Client: How can a small protein grip a bacteriocin immunity protein at a site that mixes greasy side chains with charged ones?

Consultant: It has to cover the leucines, methionines and aromatic rings on the target's helices, and fit a proline-bearing loop, without burying the nearby lysines and arginine unpaired.

Client: The target sequence is: MVGMAEPNLESLIKDLYNHARHDLSEDLVAALLETAKKLPTTNEQLQAVRLSGLVNRELLLNPKHPAPELLNLARFIKREEAKYRGTATSALMYEELFKML

My starting minibinder is: QQLLLLFDDKEEFKSFIKKAEKVHRKRVARGEPSKNDPTVTPFFRFFKAFLSGDHDYVDDDFDVEISDNSIILKRGDNQIVIYFLDAEDALQ

Predicted starting complex, target first:
Amino acid sequence: MVGMAEPNLESLIKDLYNHARHDLSEDLVAALLETAKKLPTTNEQLQAVRLSGLVNRELLLNPKHPAPELLNLARFIKREEAKYRGTATSALMYEELFKML
Amino acid sequence: QQLLLLFDDKEEFKSFIKKAEKVHRKRVARGEPSKNDPTVTPFFRFFKAFLSGDHDYVDDDFDVEISDNSIILKRGDNQIVIYFLDAEDALQ
Repeated sequence: MVGMAEPNLESLIKDLYNHARHDLSEDLVAALLETAKKLPTTNEQLQAVRLSGLVNRELLLNPKHPAPELLNLARFIKREEAKYRGTATSALMYEELFKML
Repeated sequence: QQLLLLFDDKEEFKSFIKKAEKVHRKRVARGEPSKNDPTVTPFFRFFKAFLSGDHDYVDDDFDVEISDNSIILKRGDNQIVIYFLDAEDALQ
């Protein structure tokens, strides 16, 4: 666990790209590069939320041995999503859960 | 069909399950039909067993794979992955 790493989105995506990109899908790698190009001039929260779908997909591809850098990025994204969505997000999660059951 | 549920740890998961069960009971009380209603009770039974440390619980209606970071529940074409970002806490 590298929980002491720089907590901002830029450092998290650089760490993931530099240390683990060979373990990642091409779609996520491309998204990391695109996000890094946009971050100096864009909203960090928006960029984090945009990565959520691809990061989640990546976790699903390797649920047993995720790269530590992927977990760090996932934790950051989860915190940013909670700030944006709050209680409404929880309600949607329950509805999606019950549809799967 | 896949659903990923991300939690920091076991305590967050426990809180989510408790609220999900309350939501389910409200749906049943309203008479709202659920296409999967007969399987929901075994699902909550599994989660209660898991949270109490029983990782060997078995149900005929779905397959379960438990690992250090995740629980994978499979039923037909559907898969639910419960993922713990802090696996050490999830295994207590």

Consultant: Every structure and outcome I describe is a computed prediction, with no laboratory measurement behind it. Each variant is compared with the current lead, initially your starting design.

Client: What about p.Lys19Glu/p.Asn36Phe/p.Phe43Leu?

Consultant: Binder Lys19 rests on target Tyr94, Asn36 has no steady partner, and Phe43 touches target Leu101. The combination is expected to reduce affinity. Glu19 stays on Tyr94, Phe36 reaches target Glu95 and Lys99, and Leu43 meets target Leu97, Phe98 and Leu101. However, binder Val23 and Arg27 leave Phe98. Uncovering that ring may outweigh the gains, though no single swap can be blamed.

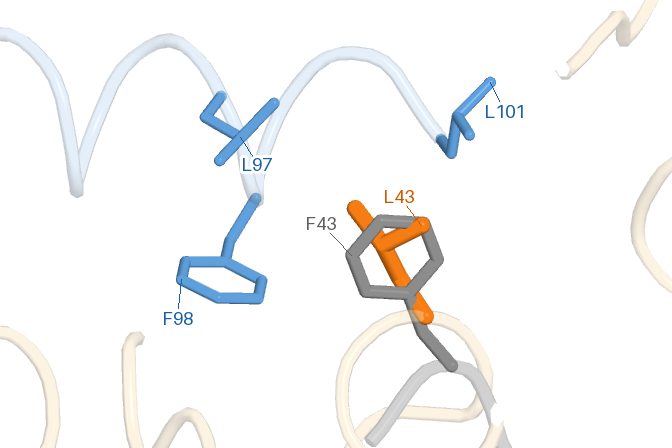
The p.Phe43Leu swap beside target Leu97, Phe98 and Leu101, with the old side chain gray, the new one orange and target residues blue. In every panel, a dashed line is a polar contact in that particular model; the description keeps to bonds found in a majority of the models.

Client: And p.Gln2Lys?

Consultant: Gln2, on the binder's first strand, lies against target Leu60. Predicted affinity is about unchanged. Lys2 finds no steady partner, suggesting that the glutamine's contact matters little. The starting design remains the current lead.

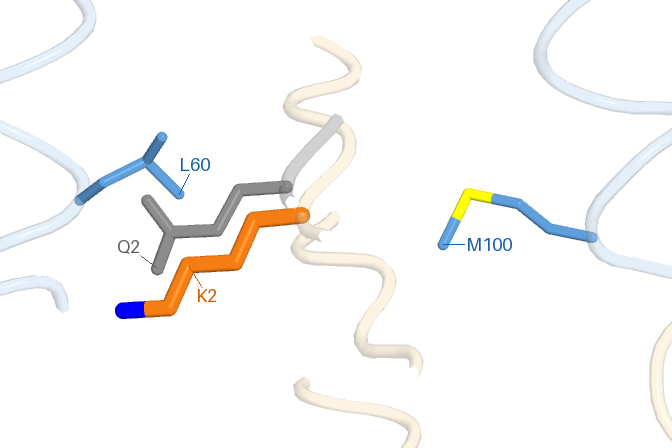
The p.Gln2Lys swap with target Leu60 and Met100.

Client: What does p.Leu3Phe do?

Consultant: Binder Leu3 sits against target Glu96, Leu97 and Met100. The swap is predicted to improve binding, so it is carried forward. Phe3 keeps the same partners, and its broader ring probably covers this largely nonpolar patch more fully. The gain comes even though binder Gln1 leaves Met100 and binder Glu65 loses its salt bridge to target Lys64.

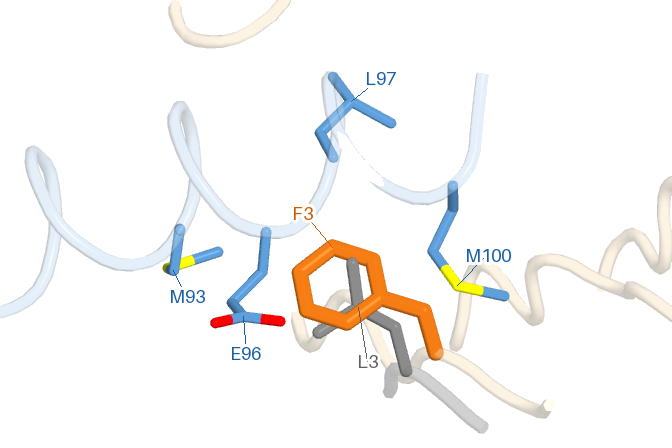
The p.Leu3Phe swap with target Met93, Glu96, Leu97 and Met100.

Client: How about p.Ser67Gln?

Consultant: Ser67, on the binder's second strand, hydrogen-bonds to the backbone of target Pro63 and touches Lys64. Here the predicted effect is negative. Gln67 keeps the Lys64 contact without the hydrogen bond, and binder Asn69 leaves target Pro66. A flexible polar chain may offer too little in exchange.

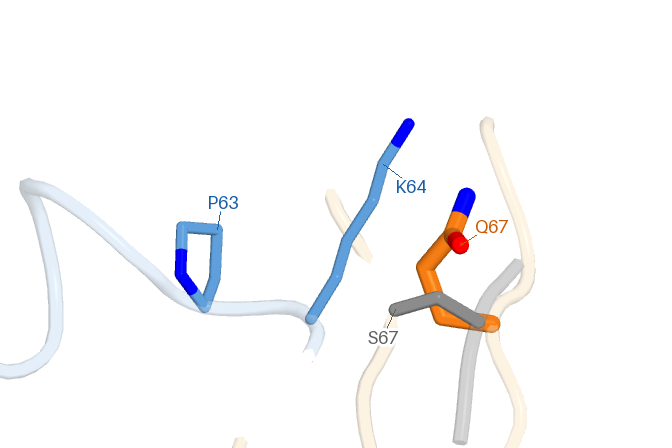
The p.Ser67Gln swap with target Pro63 and Lys64.

Client: What happens with p.Lys19Ala/p.Tyr83Trp/p.Asp86Ala?

Consultant: Binder Lys19 touches target Tyr94, and Asp86 forms a salt bridge with target Arg75. Tyr83, on the fourth strand, lies against target Leu59 and Pro63 and hydrogen-bonds to the Asn62 backbone. This variant is expected to reduce affinity greatly. No reliable binding arrangement emerges, so I cannot describe new contacts. Crowding by tryptophan, the missing charge pair or reduced cover on Tyr94 could each contribute.

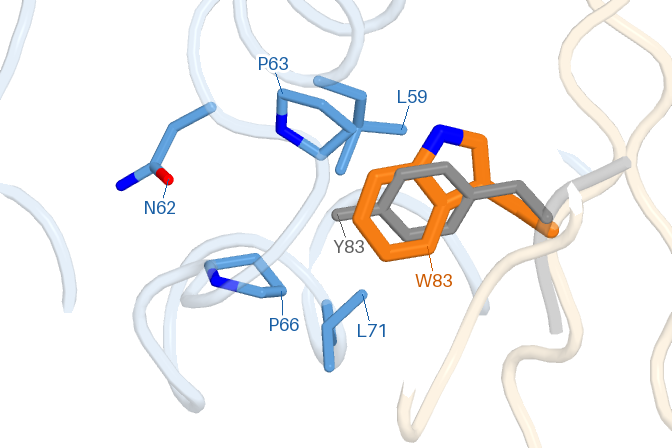
The p.Tyr83Trp swap with target Leu59, Asn62, Pro63, Pro66 and Leu71.

Client: And p.Phe7Tyr?

Consultant: Phe7, on the binder's first strand, only grazes target Lys78. The predicted effect is strongly negative. Tyr7 also just grazes Lys78, but the binder shifts: its Phe3, Leu6 and Phe16 lose target Glu96, Lys78 and Met93, respectively. Perhaps the added hydroxyl disturbs the binder's own packing, although the contacts do not establish a cause.

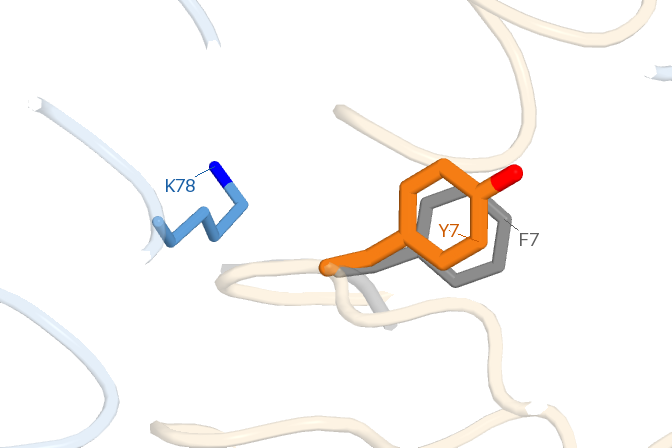
The p.Phe7Tyr swap with target Lys78.

Client: What about p.Ser67Tyr?

Consultant: The current lead still has Ser67 bonded to the target's Pro63 backbone and touching Lys64. Tyrosine is expected to enhance affinity greatly, and it joins Phe3 in the current lead. Tyr67 lies against Lys64, while binder Pro38 gains target Phe98, Thr41 gains target Leu101, and Phe16 gains a backbone hydrogen bond with target Tyr94.

Like glutamine, tyrosine gives up the serine's hydrogen bond, so that bond appears dispensable. The likely difference is that a flat ring makes a better resting surface for the lysine's hydrocarbon chain.

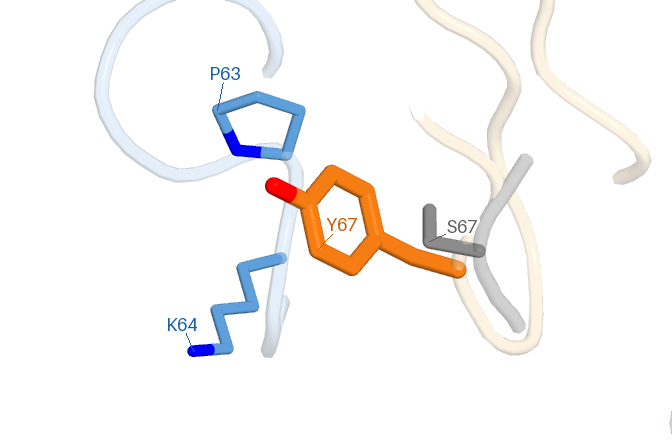
The p.Ser67Tyr swap with target Pro63 and Lys64.

Client: What does p.Lys19Glu do alone?

Consultant: Lys19, on the binder's first helix, leans on target Tyr94. The predicted effect is neutral, and the swap is not kept. Glu19 touches the same ring, with gains and losses elsewhere. The contact probably depends on the side chain's carbon stem more than on its charge.

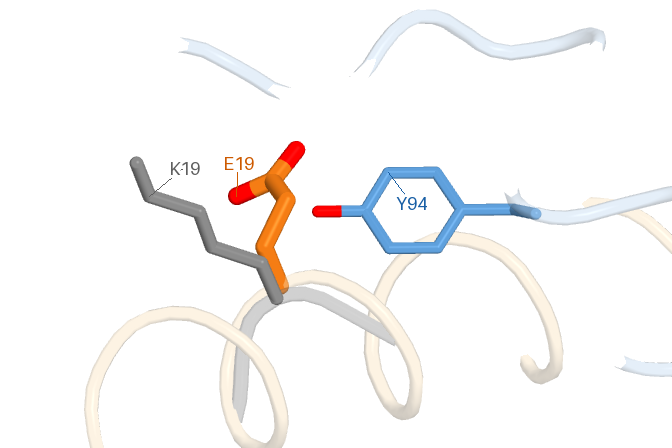
The p.Lys19Glu swap with target Tyr94.

Client: How does p.Gln2Lys/p.Val40Glu/p.Tyr83Met fare?

Consultant: Binder Gln2 touches target Leu60, and Val40 now has no steady partner. Tyr83 contacts target Leu59, Pro63, Pro66 and Leu71, with a hydrogen bond to the Leu59 backbone. The set is predicted to improve binding, and all three swaps enter the current lead.

Lys2 touches Leu60, Glu40 has no steady partner, and Met83 keeps the tyrosine's nonpolar neighbors without its hydrogen bond. Binder Leu4, Phe47 and Val81 gain target Leu59, Leu101 and Pro63, respectively. Flexible methionine may settle well into this greasy hollow, but the credit belongs to the set.

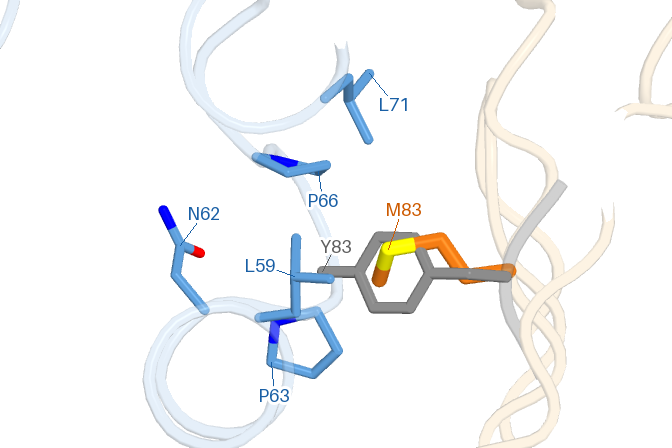
The p.Tyr83Met swap with target Leu59, Asn62, Pro63, Pro66 and Leu71.

Client: And p.Phe44Leu/p.Asn69Tyr/p.Met83Gln?

Consultant: Binder Phe44 brushes target Leu101, Asn69 brushes target Leu71, and Met83 occupies the hollow just described. Together these swaps are predicted to impair binding. Leu44 has no steady partner, Tyr69 settles on Leu71, and Gln83 keeps Leu59 and Leu71 but loses both prolines. Binder Ala20 and Pro38 also leave target Phe98. A polar amide may suit the hollow poorly, though its effect is not isolated.

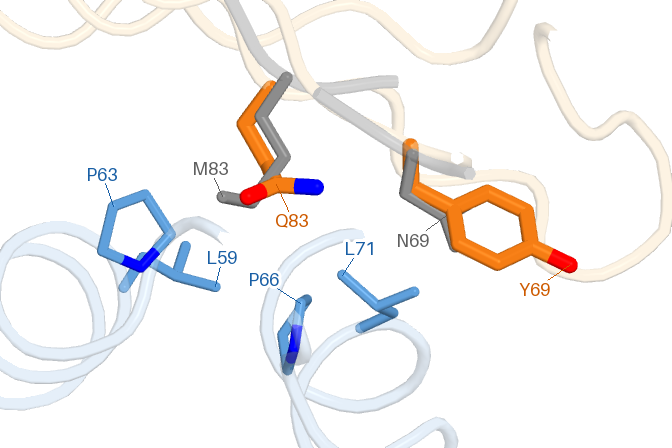
The p.Met83Gln and p.Asn69Tyr swaps with target Leu59, Pro63, Pro66 and Leu71.

Client: What about p.Lys19Glu on this current lead?

Consultant: Binder Lys19 still rests on target Tyr94. Affinity is expected to stay about the same. Glu19 preserves that contact, again suggesting indifference to charge here, and lysine stays.

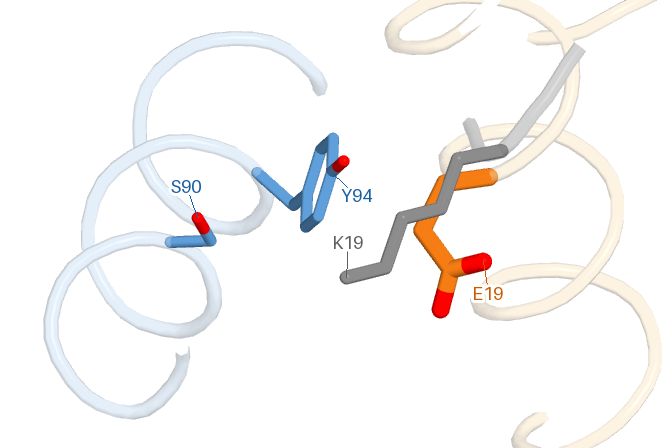
The p.Lys19Glu swap with target Ser90 and Tyr94.

Client: And p.Val23Ile?

Consultant: Val23, on the binder's first helix, touches target Tyr94 and Phe98. No clear change in binding is predicted. Ile23 keeps Tyr94 but loses Phe98, so the extra carbon seems to buy no better fit. Valine is retained.

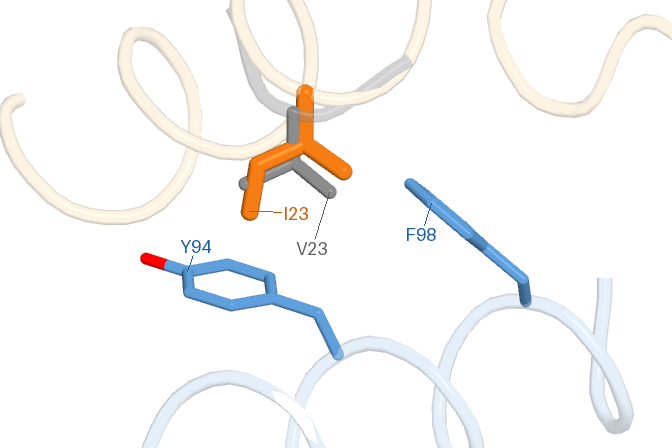
The p.Val23Ile swap with target Tyr94 and Phe98.

Client: What happens with p.Phe3His/p.Ser70Tyr/p.Leu85Gln?

Consultant: Binder Phe3 covers target Glu96, Leu97 and Met100, while Ser70 hydrogen-bonds to the target's Pro63 backbone. Leu85 lies against target Leu71, Ala74 and Arg75, with a backbone hydrogen bond to that arginine. The predicted effect is severely negative, and the binder has no dependable placement from which to read contacts. Making two nonpolar anchors polar while replacing a small hydrogen-bonding residue with a bulky one plausibly disrupts several regions at once.

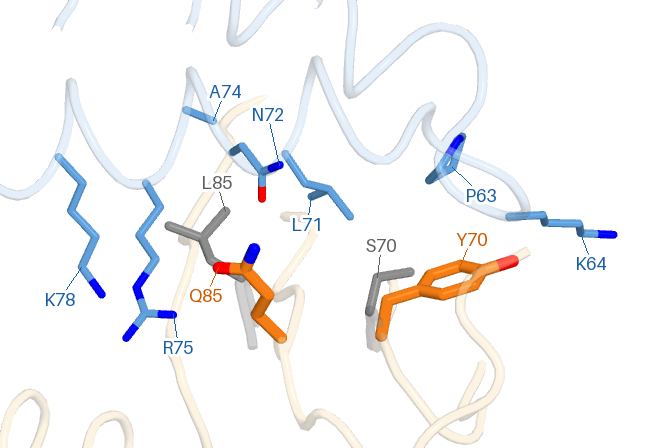
The p.Leu85Gln and p.Ser70Tyr swaps with target Pro63, Lys64, Leu71, Asn72, Ala74, Arg75 and Lys78.

Client: How about p.Glu32Lys?

Consultant: Glu32 sits in a binder loop with no steady target contact. Reversing its charge leaves predicted affinity essentially level. Lys32 also has no partner and is probably too distant to matter, so the current lead stands.

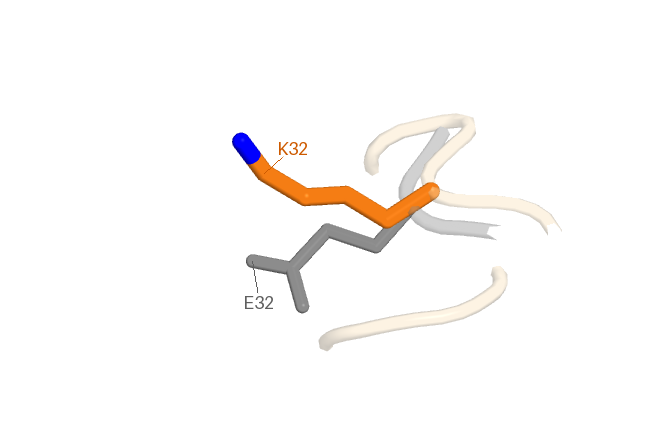
The p.Glu32Lys swap, with no target residue near enough to be drawn.

Client: What does p.Phe3His/p.Leu4His/p.Leu5Phe do?

Consultant: All three lie on the binder's first strand. Phe3 covers target Glu96, Leu97 and Met100, Leu4 meets target Asn56, Leu59 and Leu60, and Leu5 skims Leu97. This variant is expected to reduce affinity. His3 keeps only Met100 and His4 loses Leu59, while Phe5 takes up the phenylalanine's former partners. That replacement ring and new salt bridges elsewhere apparently cannot offset putting polar histidines against greasy surfaces, though the swaps' shares are unknown.

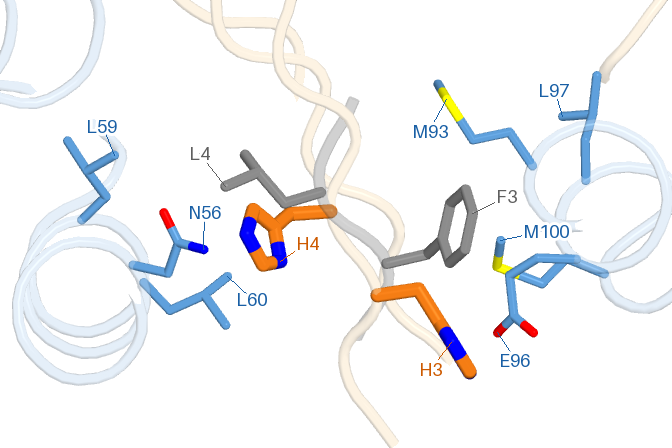
The p.Phe3His and p.Leu4His swaps with target Asn56, Leu59, Leu60, Met93, Glu96, Leu97 and Met100.

Client: And p.Leu4Ala/p.Phe7Tyr/p.Glu12Asp?

Consultant: Binder Leu4 touches target Asn56, Leu59 and Leu60. Phe7 grazes target Lys78, and Glu12 forms a salt bridge with it. The combination is predicted to impair binding sharply. Ala4 reaches only Leu60, while Tyr7 still grazes Lys78 and Asp12 keeps the bridge. Binder Phe16 leaves target Met93, and Val23 and Arg27 leave target Phe98. Tyr7 alone gives a large predicted loss on an earlier lead, so it is a suspect, and the smaller Ala4 may add to the damage.

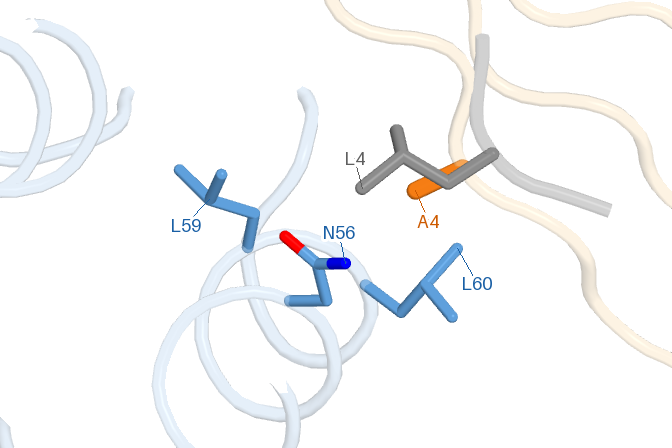
The p.Leu4Ala swap with target Asn56, Leu59 and Leu60.

Client: Which design comes out best overall?

Consultant: The one carrying p.Gln2Lys/p.Leu3Phe/p.Val40Glu/p.Ser67Tyr/p.Tyr83Met. Its interface is modelled with confidence, and it is expected to enhance affinity greatly over the start.

Its sequence is: QKFLLLFDDKEEFKSFIKKAEKVHRKRVARGEPSKNDPTETPFFRFFKAFLSGDHDYVDDDFDVEIYDNSIILKRGDNQIVIMFLDAEDALQ

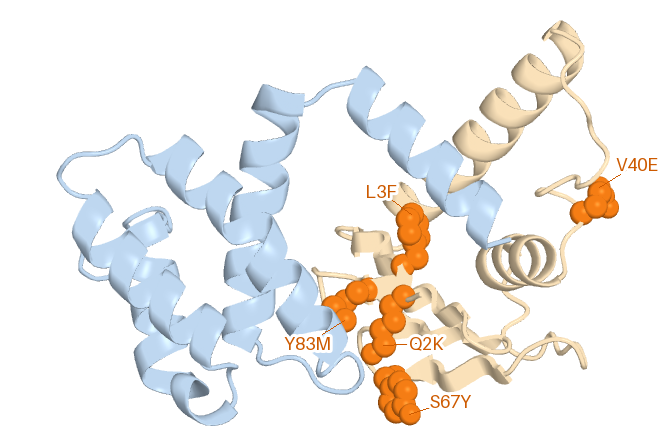
The whole final complex, with the target pale blue, the binder pale orange and side chains that differ from the start as orange spheres.

Client: So what does this target want from a binder?

Consultant: The predictions favor broad nonpolar cover with charged partners at the edges. The clearest gains are aromatic: binder Phe3 over target Leu97 and Met100, and binder Tyr67 against target Lys64.

The favored design also places Leu4 on target Leu59 and Leu60, Met83 among target Leu59, Pro63, Pro66 and Leu71, and Leu85 by target Ala74. Support for those nonpolar choices comes from combined swaps. Binder Phe16, Ala20 and Val23 help cover target Tyr94 and Phe98, while Phe43 and Phe47 meet target Leu101. Acidic Asp8 and Glu12 pair with target Lys78, and small, polar Ser70 bonds to the target's Pro63 backbone.

Binder positions 19 and 32 appear to accept either charge. The predictions argue against tyrosine at binder position 7 and glutamine at 67 and, more tentatively, against polar residues at 3, 4, 83 and 85, alanine at 4, or tryptophan at 83.